# Fitting a minibinder to a BRO-N domain-containing protein

The surface covered by the binder was a largely nonpolar stretch of helices, flanked by loops bearing aromatic side chains. It belonged to a BRO-N domain-containing protein from Bacillota, and the sequence used may represent a single domain of that protein.

Target sequence: MNNEPYFVGKDVASILGYKNISDTLKKHVDNEDKGVAKCDTLGGTQEMTVINESGLYSLILSSTFPKREQGG

The binder was a 93-residue miniprotein with four helices.

Starting sequence: SAARVLRALRTYMRLVRERLGGPISEREAEEMVEAMESMFAGLPRLEGQEEFLEKEKEKVEEVKDPKLRRYYERLYEIDKEALRRVEERRRQQ

Here is the predicted structure of the unmutated complex.
């Protein structure tokens, strides 16, 4: 039974101040912590990258202790 | 739910950015603890939360500037207190 929460990567990256979402997820989130989910949007159903709890923590840590590429 | 977790994170990150590198008042620290506590409470895995704190401490120890390191040490203590509160709440259930 899959009770693990998942988060739309775009939403997390936006909250954390990242500008290039695909690059951010590639650099800071392990492949095992990423997936694709179908999300309903106002423009229709879209496939979006999602991350699990471990991925969320990875992004928070990289945002708190930033490297040069994080935008504002 | 995921939405509540992200709302808590948004609050926490706003406070972090407003104080980056500067002093954090006791009132501001309490707000940050409550936001992080709310985020942790929405996430089910204690091992993940403990691992986050361990990694955060390692990152703090890598900071060379003494003023900035003190700021990040304060953040670590805030996040640690948030986890302590979640653990206490779980024991009382």
């Amino acid at each position: 039974m899959n009770n693990e929460p998942y988060f739309v990567g775009k939403d997390v990256a936006s909250i954390l101040g990242y500008k290039n979402i695909s690059d951010t997820l590639k650099k800071h989130v392990d492949n095992e912590d990423k997936g694709v989910a179908k999300c309903d949007t106002l423009g229709g159903t879209q496939e979006m990258t999602v991350i699990n709890e471990s991925g969320l923590y990875s992004l928070i840590l990289s945002s708190t202790f930033p490297k040069r590429e994080q935008g504002g | 739910s995921a939405a509540r977790v992200l709302r808590a994170l948004r609050t926490y990150m706003r406070l972090v950015r407003e104080r980056l590198g500067g002093p954090i008042s006791e009132r501001e620290a309490e707000e940050m603890v409550e936001a992080m506590e709310s985020m942790f409470a929405g996430l089910p895995r204690l091992e993940g939360q403990e691992e986050f704190l361990e990694k955060e401490k390692e990152k703090v120890e890598e900071v060379k500037d003494p003023k900035l390191r003190r700021y990040y040490e304060r953040l670590y203590e805030i996040d640690k207190e948030a986890l302590r509160r979640v653990e206490e709440r779980r024991r009382q259930q």

At the outset, binder helix 1 lay across target Phe7, Ile15, Leu16 and Ile60. Helix 2 and the loop after it reached target residues including Glu4, Pro5 and Tyr57, while helices 3 and 4 together covered target Leu61, Thr64 and Phe65.

All structures and outcomes here are computational predictions, untested by experiment. In each round, mutations were made in the current lead, the best design up to that point, and the variant was judged against it.

## Round 1: L9K

L9K, in helix 1, gave a large predicted loss. Binder Leu9 had nestled among target Ile15, Leu16 and Ile60, whereas the lysine variant could not be placed reliably on the target. Burying a charged amino group among these hydrocarbon side chains probably cost it its water without supplying a polar partner.

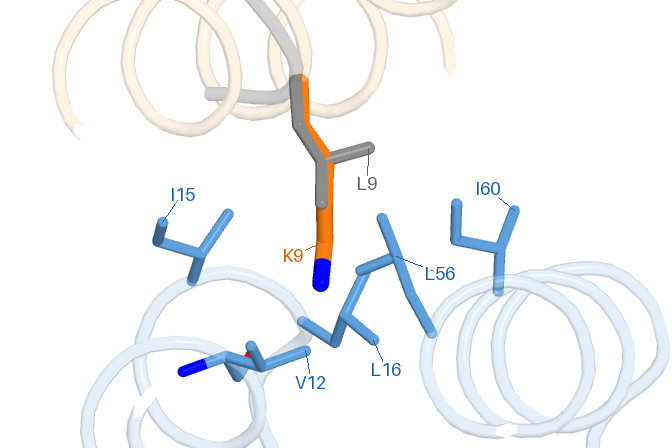
L9K overlaid on the earlier pose, with the old side chain in gray, the new one in orange, and target Val12, Ile15, Leu16, Leu56 and Ile60 in blue. Here and below, any dashes link polar atoms that lie close in one sampled model; the text follows the consensus of the predictions, so the two can differ.

## Round 2: Q49Y/E87M

Q49Y/E87M was expected to help, and this variant became the current lead. In binder helix 3, Gln49 had only grazed target Glu53 and Tyr57, but tyrosine lay against target Tyr57 and Leu61. Binder position 87, in helix 4, made no lasting contact with either side chain.

Elsewhere, helix 1 gained contacts with target Val12, Ile15 and Thr64, while binder Phe40, Phe52 and Lys55 gave up some packing. An aromatic ring covering a nonpolar patch is a plausible source of the gain, although the two mutations were not tested separately.

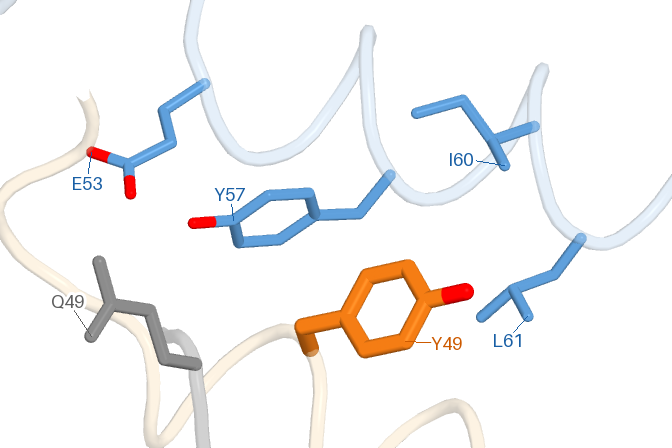
Q49Y beside target Glu53, Tyr57, Ile60 and Leu61.

## Round 3: V63I

V63I was expected to hurt badly. In the current lead, Val63 sat in the loop after helix 3 and rested on target Pro66. With isoleucine, no dependable arrangement of the complex emerged. The side chain grew by only one carbon, so the result may reflect a tight fit or a loop sensitive to shape.

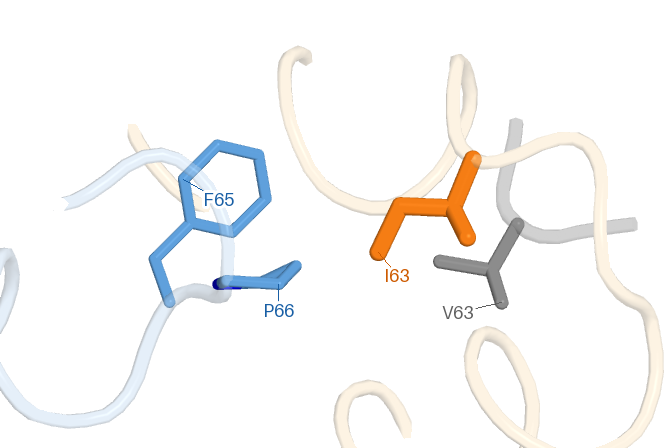
V63I near target Phe65 and Pro66.

## Round 4: V60M/L75S

A large predicted loss followed V60M/L75S. Binder Val60, in helix 3, had touched target Phe65 and Pro66, and binder Leu75, in helix 4, had met the same phenylalanine. The variant's position on the target was uncertain. The longer methionine may have crowded the site, or the small, polar serine may have removed support for the ring.

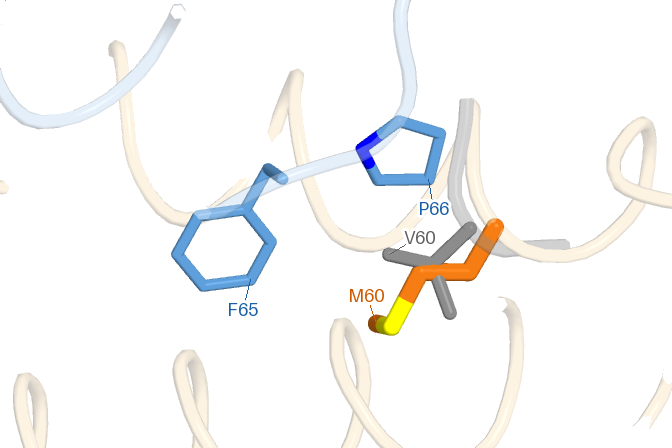
V60M superimposed on the earlier pose, with target Phe65 and Pro66.

## Round 5: F52K

F52K, in helix 3, brought a predicted gain and was carried forward. Binder Phe52 had leaned on target Tyr57 and Leu61. Lysine kept both contacts and added a hydrogen bond to target Ser58.

Its hydrocarbon stem apparently stood in for the ring while its amino group reached a hydroxyl. This suggests why lysine fared differently here than at binder position 9, where the neighboring target side chains offered its tip no partner.

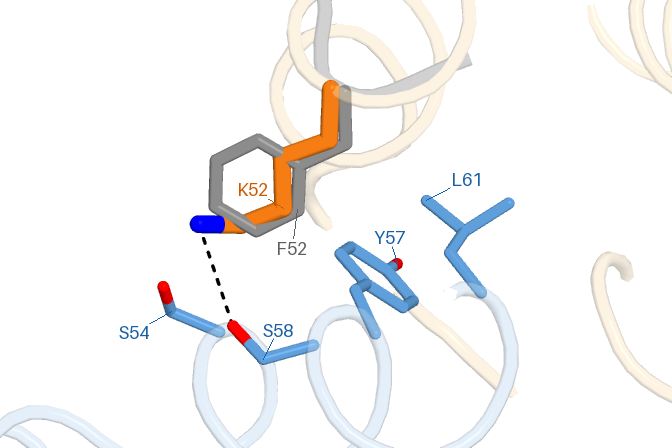
F52K among target Ser54, Tyr57, Ser58 and Leu61.

## Round 6: A2T

A2T left the prediction essentially unchanged, so alanine stayed. At the start of binder helix 1, both side chains touched target Phe7. Threonine's extra methyl and hydroxyl groups seemed to fit, but found no new partner.

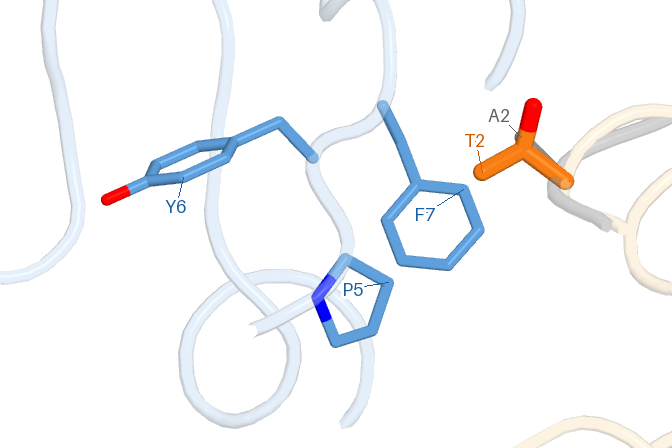
A2T next to target Pro5, Tyr6 and Phe7.

## Round 7: K59R

K59R was expected neither to help nor to hurt, and was not kept. Binder Lys59, in helix 3, lay close to the like charge of target Arg68. Arginine added some packing against that residue but retained the positive charge, so any repulsion presumably remained.

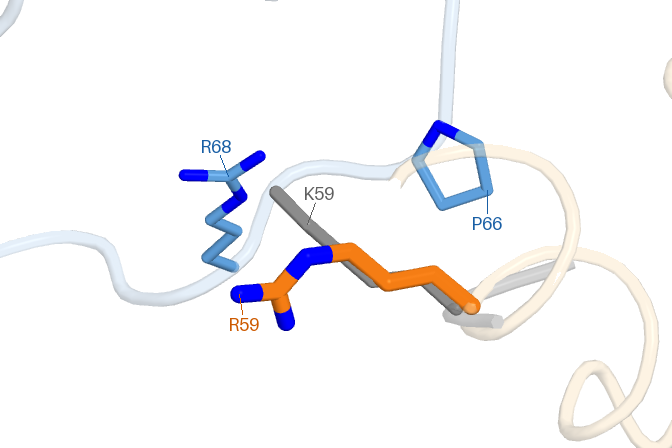
K59R with target Pro66 and Arg68.

## Round 8: Y49W

For Y49W, the predicted loss was large. Like tyrosine, binder Trp49 contacted target Tyr57 and Leu61, and it also reached target Ser54. However, binder Lys52 lost its contact with target Leu61, and binder Pro44 parted from target Glu53. The bulkier indole may have made room for itself by disturbing the surrounding fit.

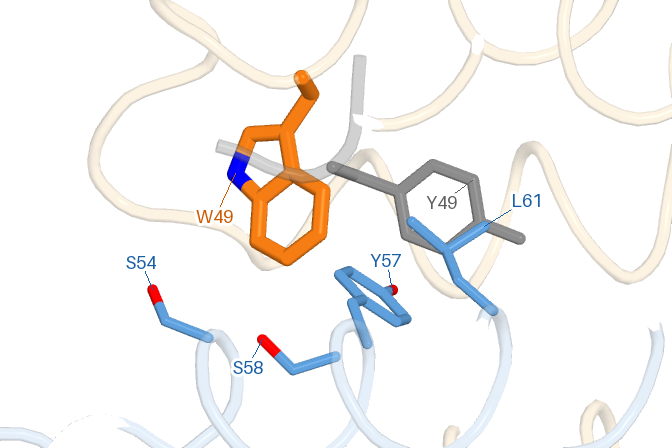
Y49W with the old binder laid onto the new pose, beside target Ser54, Tyr57, Ser58 and Leu61.

## Round 9: A2Y/P44Y

A2Y/P44Y was expected to hurt severely. Binder Tyr2 stayed on target Phe7 and added hydrogen bonds to target Asp11 and the backbone of target Val8. In the binder loop after helix 2, Tyr44 still met target Pro5, but traded proline's packing against target Glu53 for a backbone hydrogen bond.

Binder Phe40 and Tyr49 also gained contacts. Against this, binder Leu43 came away from target Leu56 and Tyr57, and binder Arg45 lost a backbone hydrogen bond to that tyrosine. Removing the rigid proline may have rearranged the loop at a cost the new bonds could not repay, though either mutation could have been responsible.

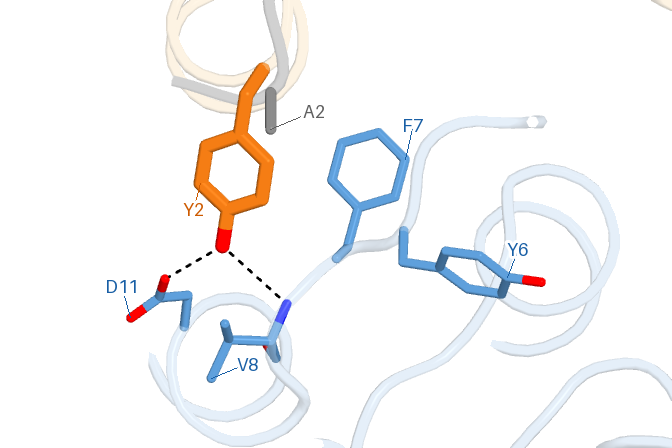
A2Y alongside target Tyr6, Phe7, Val8 and Asp11.

## Round 10: V5I/L75Y

V5I/L75Y produced a large predicted loss. Binder Val5, in helix 1, had sat against target Phe7, and binder Leu75 against target Thor64 and Phe65. The variant had no convincing docked position. Both mutations added bulk, making crowding a possible cause at either site.

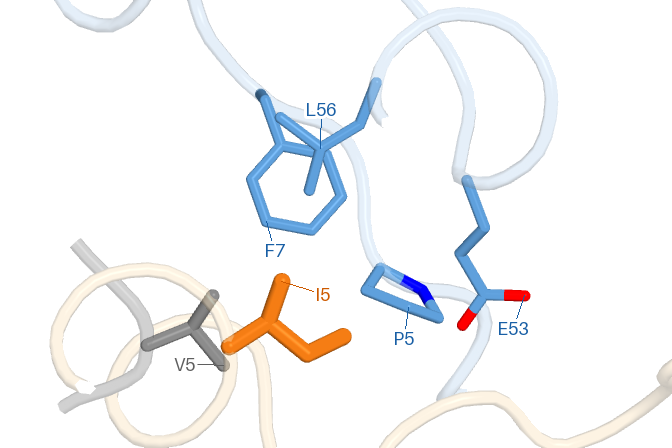
V5I near target Pro5, Phe7, Glu53 and Leu56.

## Round 11: G48I/Y76F

G48I/Y76F was expected to help, and both mutations entered the current lead. Binder Gly48, in helix 3, had scarcely reached target Tyr57, whereas isoleucine pressed against that ring and target Ser54. In helix 4, binder Phe76 kept the contact with target Phe65 that tyrosine had made.

Binder Glu58 gained a salt bridge to target Arg68, and binder Lys52 and Lys59 gained packing against target Ser54 and Arg68, respectively. Binder Arg45 lost its backbone hydrogen bond to target Tyr57. Isoleucine may have filled a gap and steadied the helix, and dropping the hydroxyl at position 76 may have suited a nonpolar setting, but their contributions could not be separated.

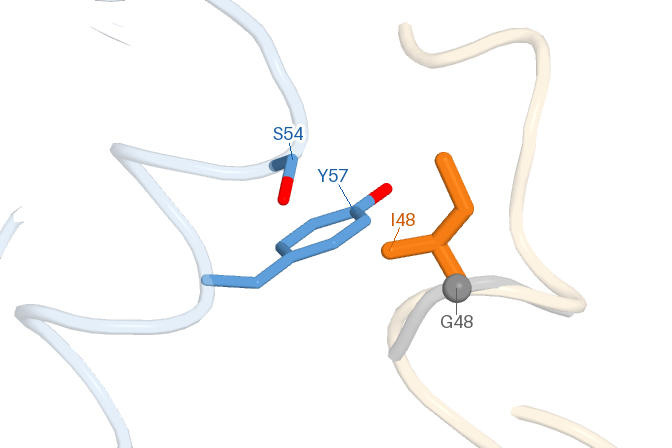
G48I beside target Ser54 and Tyr57.

## Round 12: Y12T

Y12T led to a predicted loss. Binder Tyr12, in helix 1, had only brushed target Thor64, and threonine made no persistent contact. Binder Val60 also lost touch with target Pro66. The faint original contact explains little, and the ring may instead have supported the binder's own fold.

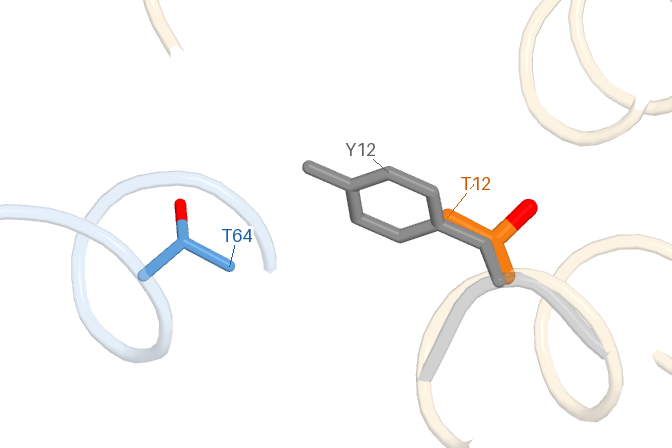
Y12T with target Thor64.

## Round 13: R10P/D79S

R10P/D79S was expected to hurt greatly. Binder position 10 still touched target Ile15, while position 79, in helix 4, lost its marginal contact with target Leu61 and Phe65. Binder Leu6 and Leu43 both left target Phe7, and binder Met13 left target Thor64, although binder Val5 and Tyr12 found new contacts.

Proline cannot donate the backbone hydrogen bond that a helix normally uses. Distortion of helix 1 would therefore fit these shifts, without excluding a cost from D79S.

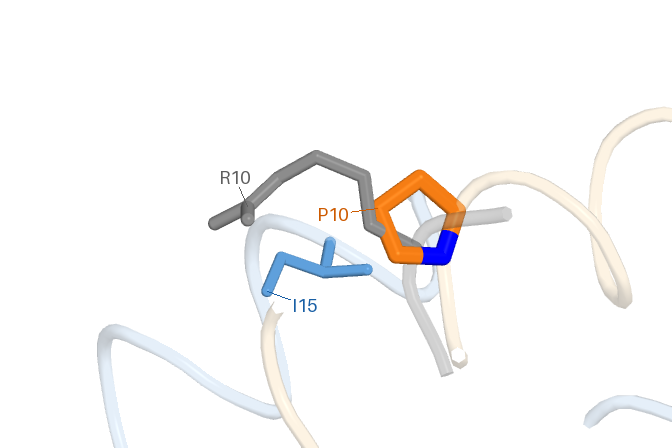
R10P next to target Ile15.

## Round 14: L53Y/F76Y

The outcome of L53Y/F76Y was a predicted loss. Binder Leu53, in helix 3, had contacted target Phe65, but its replacement met target Leu61 instead. The restored binder Tyr76 remained against target Phe65. Taking leucine away from that ring, returning a hydroxyl to its surroundings, or both may have worsened the fit.

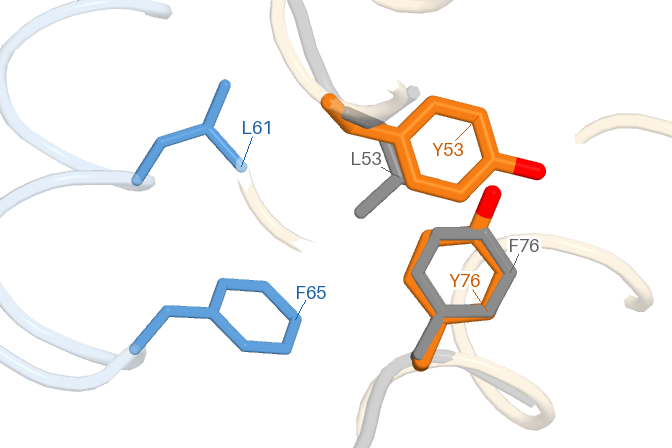
L53Y/F76Y with target Leu61 and Phe65.

## Round 15: A2K/R17L

A2K/R17L was expected to hurt. Binder Lys2 kept the contact with target Phe7, and added packing against target Tyr6 and a hydrogen bond to its backbone. Farther along helix 1, binder Arg17 had donated hydrogen bonds to the backbone of target Ile15 and Leu16, whereas leucine made no stable contact. Losing those bonds was one possible cause, but a cost from either new side chain was also possible.

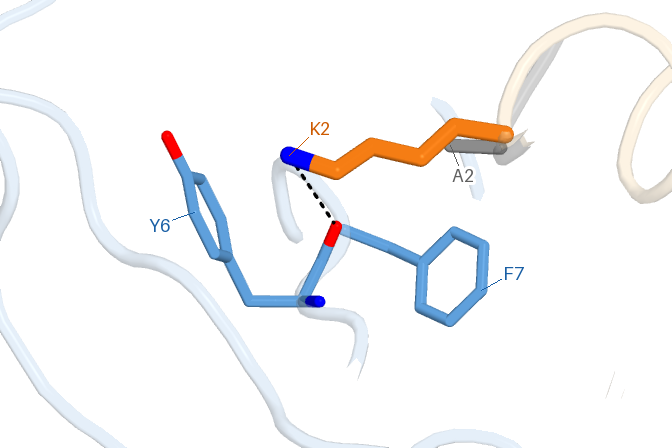
A2K beside target Tyr6 and Phe7.

## Round 16: R17T/K59D

R17T/K59D made little predicted difference, and the current lead was retained. Binder Thr17 gave up the hydrogen bonds to target Ile15 and Leu16. Binder Asp59 only skimmed target Pro66 and Arg68, where lysine had lain against the arginine, and the salt bridge from binder Glu58 disappeared.

A negative charge near target Arg68 may have offset these losses, or the lost contacts may have mattered little. Either way, binder Arg17 appeared replaceable here, which weakened the case for blaming the previous round on its bonds alone.

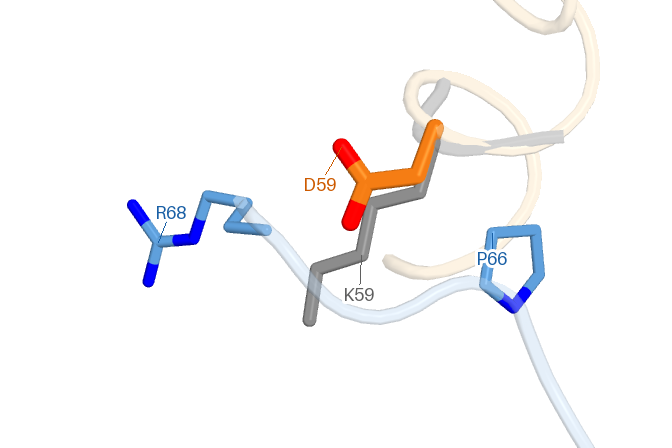
K59D near target Pro66 and Arg68.

## Round 17: Y12L/K52T

With Y12L/K52T came a large predicted loss. Binder Tyr12 had made only glancing contact with target Thor64, but binder Lys52 had stretched across target Ser54, Tyr57 and Leu61 and bonded to target Ser58. The variant could not be positioned with confidence. Threonine was probably too short to cover the patch as lysine or phenylalanine had, although replacing Tyr12 alone had also been unfavorable in round 12.

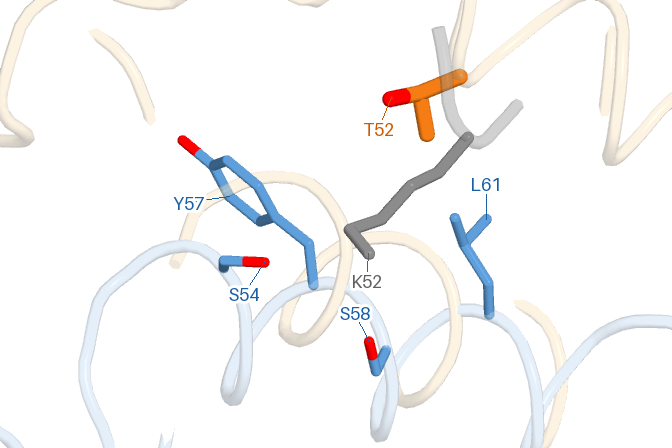
K52T overlaid on the earlier pose, with target Ser54, Tyr57, Ser58 and Leu61.

## The resulting design and the target's preferences

The best design was the lead from round 11, carrying G48I/Q49Y/F52K/Y76F/E87M. It represented a large predicted gain over the start, with a confidently modelled interface.

Final sequence: SAARVLRALRTYMRLVRERLGGPISEREAEEMVEAMESMFAGLPRLEIYEEKLEKEKEKVEEVKDPKLRRYYERLFEIDKEALRRVMERRRQQ

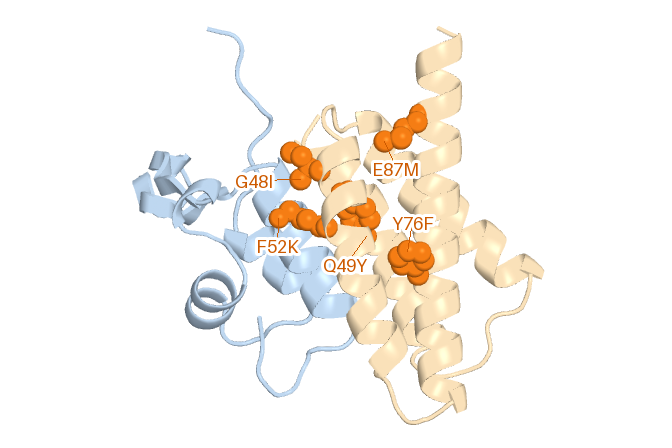
The final complex, with the target in pale blue, the binder in pale orange and side chains changed from the start as orange spheres.

The predictions favored a closely fitted nonpolar face. Binder Leu9 covered target Ile15, Leu16 and Ile60, while binder Val5, Leu6 and Leu43 gathered around target Phe7. Around target Tyr57, the preferred binder combination was an aliphatic residue at 48, tyrosine at 49, and lysine at 52, with its long stem and a tip able to reach target Ser58. Target Phe65 and Pro66 were best served by the nonpolar set of binder Leu53, Val60, Val63, Leu75 and Phe76. Binder positions 2, 17 and 59 allowed some variation.

On the binder, the predictions argued against a charge at 9, tryptophan at 49, even slightly more bulk at 63, and replacing the ring at 12 with threonine. Paired mutations suggested further caution about putting proline in helix 1, removing Pro44, replacing Leu75 or shortening Lys52. Added contacts alone did not ensure a predicted gain, and the favored side chains were those that appeared to match both the chemistry of the target and the space available.